Fitting a nanobody to a DUF6985 protein

A glutamate on one of the target's strands stood out at this site, forming salt bridges with both CDR1 and CDR3 of the starting nanobody. The target was a DUF6985 domain-containing protein from Capsulimonas. Every structure and outcome here came from computation, and none was checked by experiment.

Target sequence: MSERVIQDPVFGTIVGDDGIWEAREPVEFLGRLILLLIDADEKAGPTEHQRQRFREFLEKRDTLKPGLEAAIFQYYQDENEMYRTFLAQDEIGEYLPTLTTPEQIWDLTAPVAIHIPRQSPEDQEDMDCDLAIEWSTSWDVEHGLKTCYRNWEIVAVVMP

Starting nanobody: EVQLVESGGGLVQPGGSLRLSCAASGRTSGISAMGWFRQAPGQEREFVALIIWFLGITDYSDSAKGRFTISRDNAKNTVYLQMNSLKPEDTGVYFCAARRYTLGALDYWGQGTQVTVSS

Predicted complex (target, then binder):
């Protein structure tokens, strides 16, 4: 399948393959340059709703850290026992340390992508996620973590 | 598209050291991990070492632990494998690999560099 390249008024140059579009320019978030990915029609590309979510992200990105910190920290505390079953005993202290403050979560996580999902009711589960941030984590290097927003409320923190 | 170029292989005596390098070029934003695998003649390719790019977390095979060190240079998009106390069983072709965090489990591989440990 040929790759498709378009110029989007909001996302800039994006490259699509099989309905998955990637921006050529990385996005700045939390002091890092990360990927921007949009799930959209493979011919028409992104929708105006997706463009609006990204404009809002650019406005809000310097304000999102405290909410993400709290949500990821809570997930870490809640899912600790599950992750202990995936790690060898000699890995737990290094990759799944006990945390006592939410700020410590940033020693274990880093953002890697902004993902704007397709806005189709048939493709969504019970949650209507309209923007997600994907993370690399020390405790799950294979899968990472995904934080999902709906209208700028965090509605899910999941292993993708 | 990511291109990986290995260097630093060669012939070394048992007990010696080598430092392998792997430079990534092309669409390197989004590289989430880089690592090393090796293959001896007649054997399957085996894991040697991995570094998680943004966090700097490293993982090693049992045979590499204590002798090999993986490291990175973010500015050059380069990963290194320092191999010490080399043994004849370390002989093989060493491949650099990278995972780009995009829309699937796409892995990129270099052409490989030969490491020969022999008297």
């Amino acid at each position: 399948m040929s790759e498709r390249v378009i110029q989007d008024p909001v996302f800039g140059t994006i490259v699509g393959d099989d309905g998955i579009w990637e921006a050529r320019e990385p996005v700045e978030f939390l002091g890092r340059l990360i990927l921007l990915l949009i799930d959209a029609d493979e011919k028409a590309g992104p929708t105006e709703h997706q463009r609006q979510r990204f404009r809002e992200f650019l406005e809000k990105r310097d304000t999102l850290k405290p909410g993400l910190e709290a949500a990821i920290f809570q997930y870490y505390q809640d899912e600790n026992e599950m992750y202990r079953t995936f790690l060898a005993q000699d890995e737990i202290g290094e990759y799944l340390p006990t945390l006592t403050t939410p700020e410590q979560i940033w020693d274990l996580t880093a953002p890697v992508a902004i993902h704007i999902p397709r806005q189709s009711p048939e493709d969504q589960e019970d949650m209507d996620c309209d923007l997600a941030i994907e993370w690399s984590t020390s405790w799950d290097v294979e899968h990472g973590l995904k934080t999902c927003y709906r209208n700028w409320e965090i509605v899910a923190v999941v292993m993708p | 598209e990511v291109q990986l170029v290995e260097s630093g292989g060669g012939l070394v005596q048992p007990g010696g050291s080598l430092r392998l390098s792997c430079a990534a070029s092309g669409r390197t934003s989004g590289i989430s991990a880089m690592g090393w695998f090796r293959q001896a003649p007649g054997q399957e390719r085996e894991f040697v070492a991995l570094i998680i790019w943004f966090l700097g977390i490293t993982d090693y095979s049992d045979s590499a632990k204590g002798r090999f060190t993986i490291s990175r240079d973010n500015a050059k998009n380069t990963v290194y494998l320092q191999m010490n106390s080399l043994k004849p069983e370390d002989t093989g072709v060493y491949f650099c690999a990278a995972r780009r965090y995009t829309l699937g489990a796409l892995d990129y591989w270099g052409q490989g560099t030969q490491v020969t440990v022999s008297s």

Residues are numbered sequentially along each chain, without an antibody numbering scheme. The glutamate was the target's E22, and its partners were the binder's R27 and R100. In CDR2, the binder's F54 lay against target R32 and V112, while its L55 rested on target L108, T109, A110, S136 and T137. Each mutant was made from the best design so far and compared with it.

The first mutant, L55->N with T102->G, was predicted to leave the binder better able to bind. In CDR2, N55 replaced the leucine's packing with hydrogen bonds to the target's D107 backbone and S138. The pose shifted, and binder F54 left target R32 and V112 to settle on the patch the leucine had covered. In CDR3, T102 had lacked a steady contact, and G102 only grazed the target. Neither swap could be credited alone, and both were carried forward.

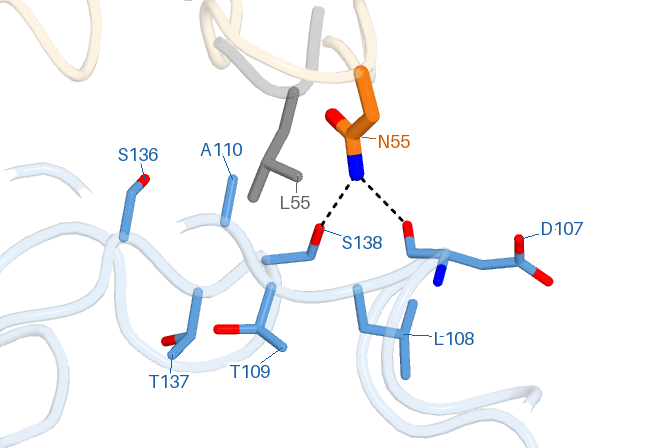
L55->N beside target D107 to A110 and S136 to S138, with the old side chain gray, the new one orange and the target blue. Each close-up shows one of several predicted models, with close polar atoms joined by dashes; the description keeps to bonds found in a majority of the models.

For N55->Y, the model indicated greatly impaired binding. The asparagine had bonded to target D107 and S138, whereas the tyrosine mutant could not be placed reliably on the target. A large ring probably could not fit where the short amide had reached its partners.

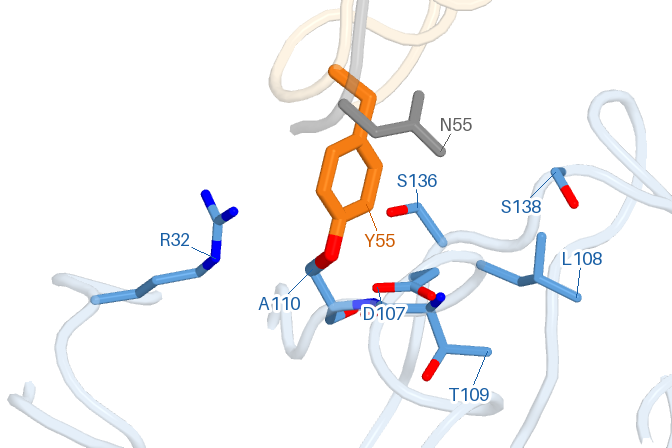
N55->Y near target D107, L108 and S138.

Set against the best design so far, N55->L with R99->Y and Y101->S was far inferior in predicted binding. These swaps replaced the CDR2 amide, a CDR3 arginine bonded to the backbone of target E142, and a CDR3 ring resting on target V112. No dependable pose emerged. Leucine had been accommodated at 55 in the starting design, so its return was not necessarily the cause.

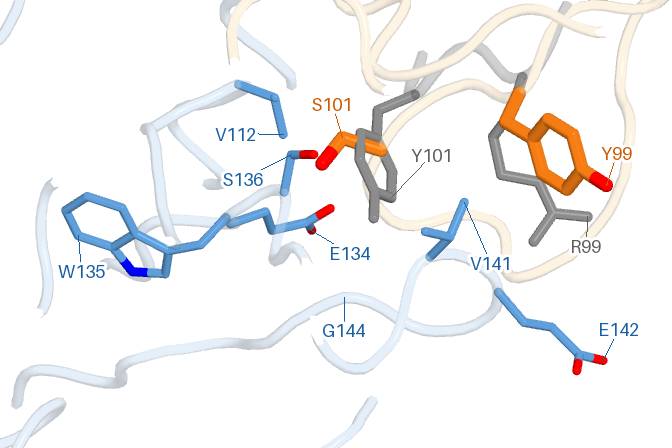
Y101->S and R99->Y near target V112, V141 and E142, with the mutant laid onto the earlier pose.

Y101->F with G102->R was expected to leave the binder less able to bind. F101 kept the tyrosine's contact with target V112 and added E134. Unlike the glycine, R102 reached well across the target, meeting L37 and H115 and forming salt bridges with D39 and E134. However, binder L103 lost its hydrogen bond to target E22 through the backbone. The new salt bridges may have come at the cost of CDR3's fit.

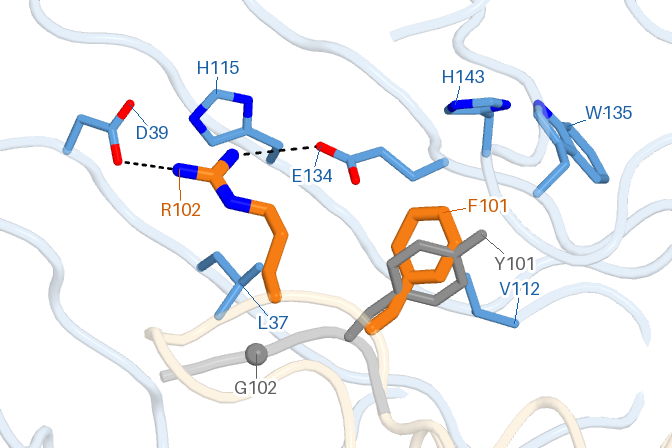
Y101->F and G102->R among target L37, D39, V112, H115 and E134.

With I57->V, modelled binding was essentially unaltered. The CDR2 isoleucine had leaned on target Y95, while the shorter valine only brushed S138. Small contacts came and went elsewhere, suggesting that this position had some slack. The isoleucine stayed.

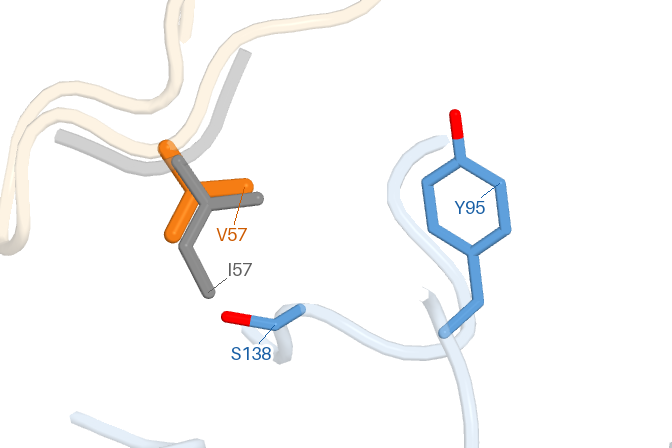
I57->V between target Y95 and S138.

Y101->D came out inferior in computed binding. The tyrosine had covered target V112, but the aspartate merely skimmed L35, L37 and E134. Binder D59 also lost its hydrogen bond to target Y95, and binder L103 left target I20. A short acid was probably a poor match for a greasy surface with a glutamate beside it.

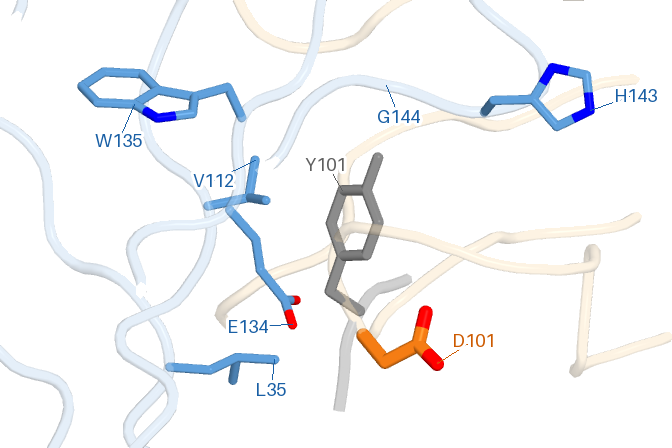
Y101->D near target L35, V112 and E134.

F54->S was predicted to leave the binder far less able to bind. The CDR2 ring had spread across target L108, T109, A110, S136 and T137, and with serine the model found no convincing arrangement. A small hydroxyl presumably could not replace that broad cover.

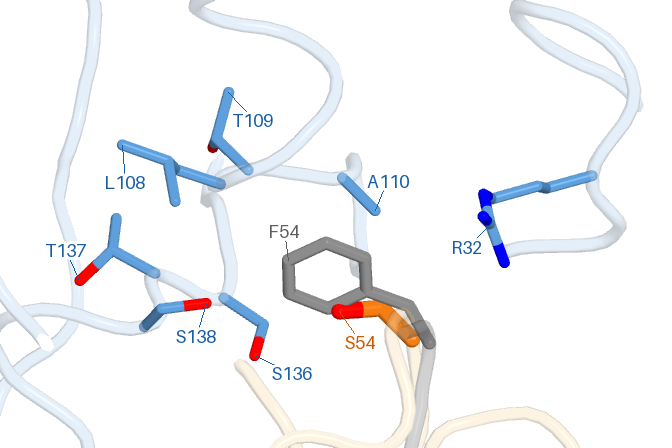
F54->S by target L108, T109, A110 and S136, with the mutant laid onto the earlier pose.

The model's verdict on S29->D with N55->D was severely impaired binding. The CDR1 serine had only grazed target P26 and L35, while N55 had bonded to target D107 and S138. The mutant had no trustworthy pose. Aspartate resembles asparagine in shape but cannot donate a hydrogen bond to a backbone carbonyl, and both swaps added negative charge against an acidic target. Either could have been responsible.

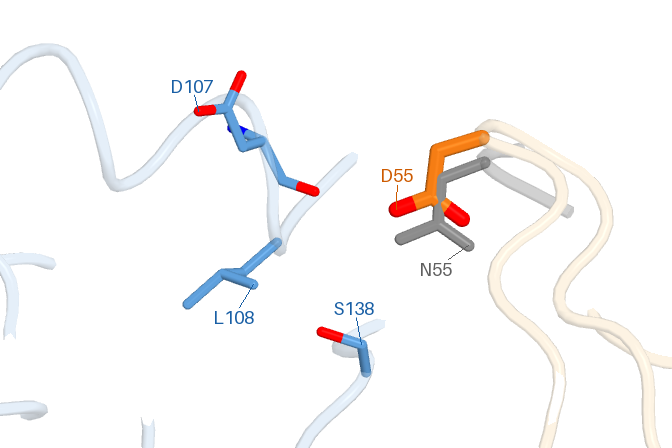
N55->D beside target D107, L108 and S138.

R99->M was about indistinguishable from the best design so far in predicted binding. The arginine had lain along target E142 and bonded to its backbone. Methionine gave up the bond but packed against V141 and E142. Meanwhile binder Y101 gained contacts with that target loop, and binder L103 let go of target E22. A positive charge at 99 seemed dispensable, though R99 was retained.

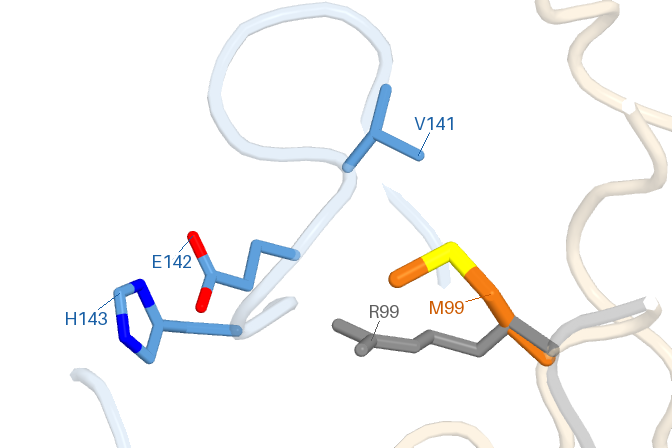
R99->M against target V141, E142 and H143.

I52->Y was expected to weaken binding. The CDR2 isoleucine had touched target S138 and V141, and the tyrosine kept only V141. Nearby, binder F54 slipped off target L108 and T109, and binder N55 lost its bond to target D107. The extra bulk appeared to push its neighbours out of position.

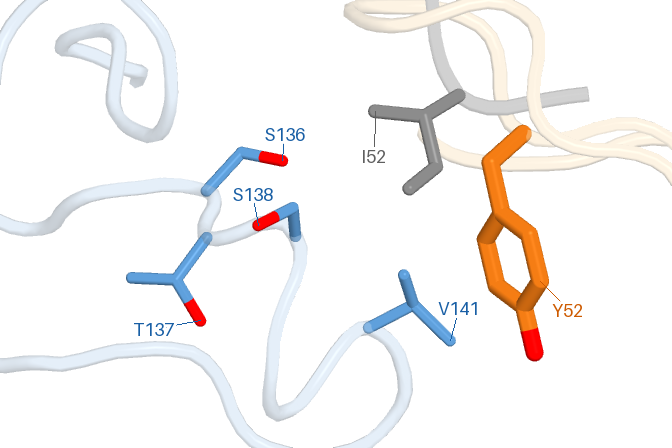
I52->Y beside target S138 and V141.

For Y101->D, G102->R and L103->G together, the model pointed to impaired binding. D101 traded target V112 for L35, and R102 lay against target E134. The leucine had nestled among target V15, D17, I20 and E22, whereas G103 barely reached E142 and H143. Losing that nonpolar contact may have mattered, but Y101->D had already been unfavourable alone.

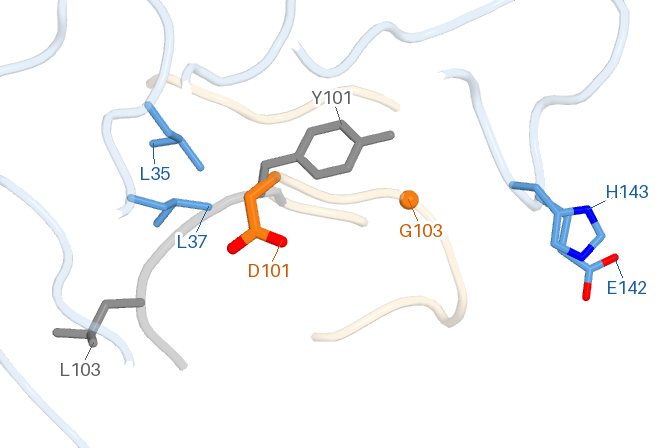
L103->G and Y101->D near target L35, L37, E142 and H143, with the old binder laid onto the new pose.

F54->L was far inferior in computed binding. Although leucine kept the position nonpolar, the model could no longer settle on a pose. The patch around target L108 to A110 seemed to need more than greasiness, perhaps the flat face of the phenyl ring.

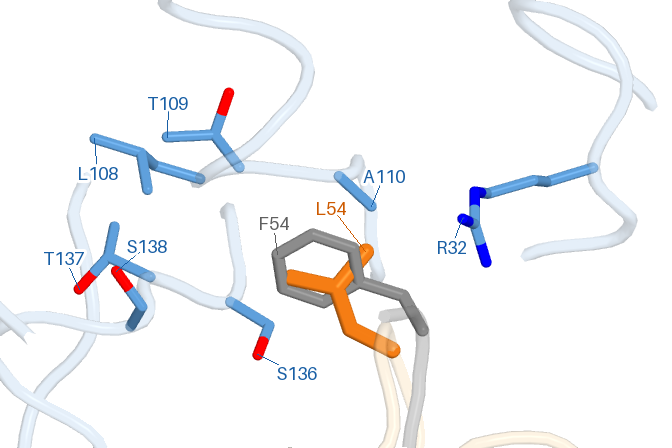
F54->L by target L108, T109, A110 and S136.

F54->L with L103->Q was predicted to leave the binder much less able to bind. It removed the CDR2 ring and put a polar amide where leucine had met target V15 and I20. No reliable complex resulted. Since F54->L did that alone, this mutant said little about glutamine at 103.

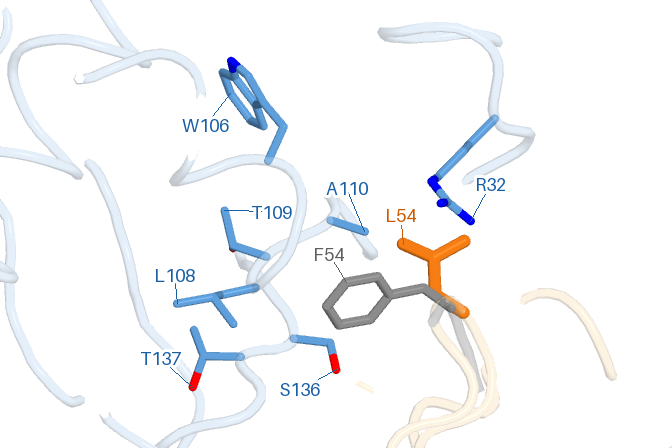
F54->L near target L108, T109 and A110, with the mutant laid onto the earlier pose.

Modelled binding for F54->H was sharply impaired. Histidine offered a flat ring in place of the one covering target L108 to A110, yet the pose was uncertain. Its smaller, more polar ring suggested that flatness was not sufficient either.

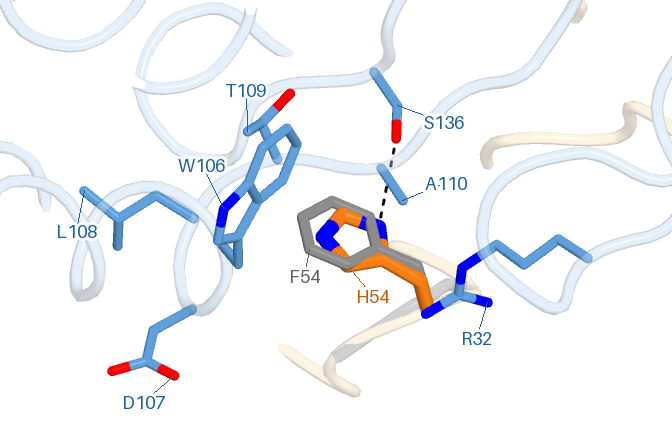
F54->H by target L108, T109, A110 and S136.

Set against the best design so far, S32->T was superior in predicted binding. The CDR1 serine had scarcely touched target S136, while threonine packed against both S136 and V112. Its added methyl group probably filled a small gap, outweighing a lost contact between binder R100 and target L35. T32 was carried forward.

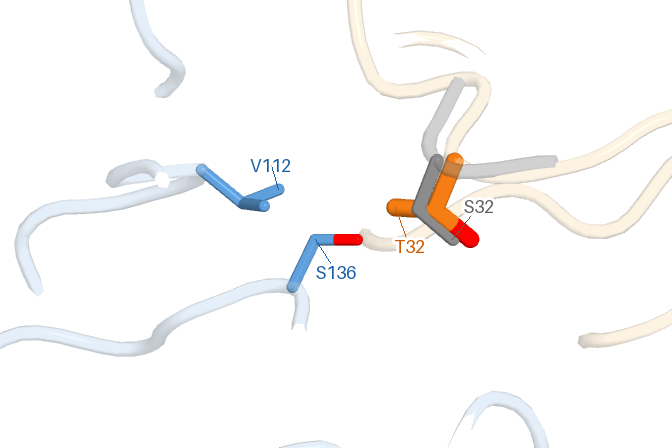
S32->T beside target V112 and S136.

F54->M was expected to leave the binder far less able to bind. The phenylalanine still covered target L108 to A110, S136 and T137, and replacing it left the binder without a credible pose. A flexible nonpolar chain apparently could not stand in for the rigid ring.

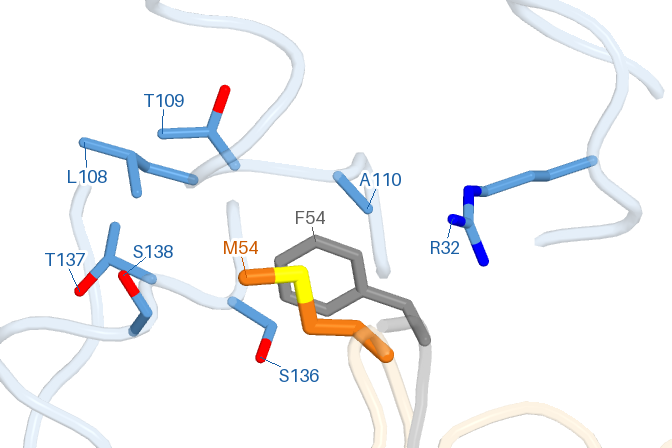
F54->M near target L108, T109, A110 and S136.

For S29->L, the model indicated improved binding. Serine had only brushed target L35, but leucine reached from CDR1 onto P26, L33, I34 and L35. Covering this hydrophobic stretch likely explained the gain, which came despite a lost salt bridge between binder K65 and target D90. L29 was kept.

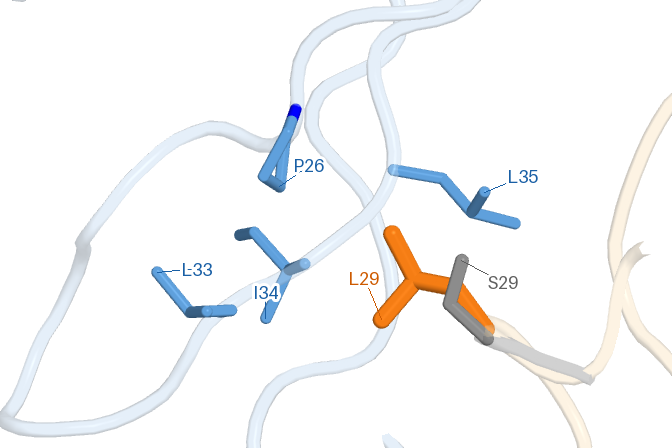
S29->L against target P26, L33, I34 and L35.

T58->E, D59->F and Y101->I together proved superior in computed binding. In CDR2, T58 had grazed target E94, and E58 made no steady contact. D59 had touched and hydrogen-bonded to target Y95, while F59 lay along G93, E94 and Y95, removing a negative charge from beside an acidic loop. Binder F47 also gained target I92, and binder L50 gained target V141. Y101 had by then spread over target L35, L37, V112, A113 and E134, bonding to the last, yet I101 kept only V112. The broader packing around F59 may have outweighed that loss, though no swap was isolated. All three were kept.

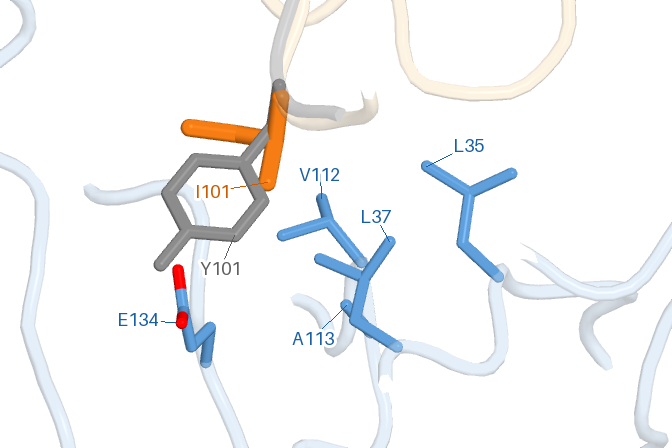
Y101->I near target L35, L37, V112, A113 and E134.

That mutant was the best design overall, with a confidently modelled interface and far better predicted binding than the start. It carried S29->L, S32->T, L55->N, T58->E, D59->F, Y101->I and T102->G.

Final nanobody: EVQLVESGGGLVQPGGSLRLSCAASGRTLGITAMGWFRQAPGQEREFVALIIWFNGIEFYSDSAKGRFTISRDNAKNTVYLQMNSLKPEDTGVYFCAARRIGLGALDYWGQGTQVTVSS

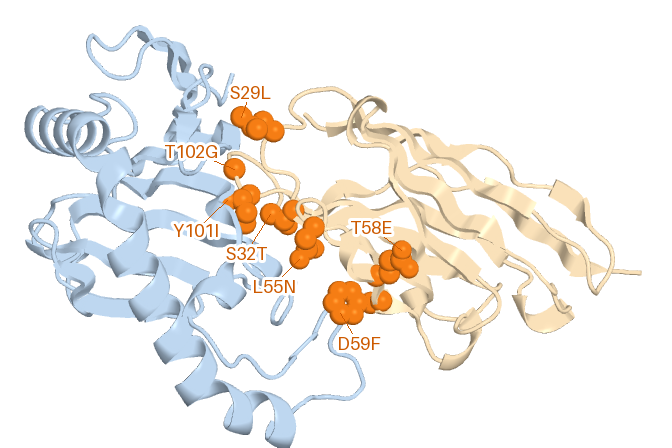
The whole final complex, with the target pale blue, the binder pale orange and the side chains that differ from the start as orange spheres.

The predictions favoured a binder anchored by CDR2, with phenylalanine at 54 over target L108 to A110 and S136. Serine, leucine, histidine and methionine could not replace it. Beside it, they favoured asparagine at 55, bonding to target D107 and S138, and a compact isoleucine at 52. In CDR1, they preferred leucine at 29 for the target's P26 and L33 to L35, and threonine at 32 for target V112 and S136.

Less direct evidence supported phenylalanine at binder position 59 against target Y95, a side chain with nonpolar bulk at 101 against target V112, and glycine at 102. The best design also kept L103 against target V15 and I20, and R100 paired with target E22. Binder positions 57 and 99 tolerated the substitutions tried. The predictions argued against tyrosine at 52 or 55, against aspartate at 101, and against assuming that extra salt bridges would make a better fit.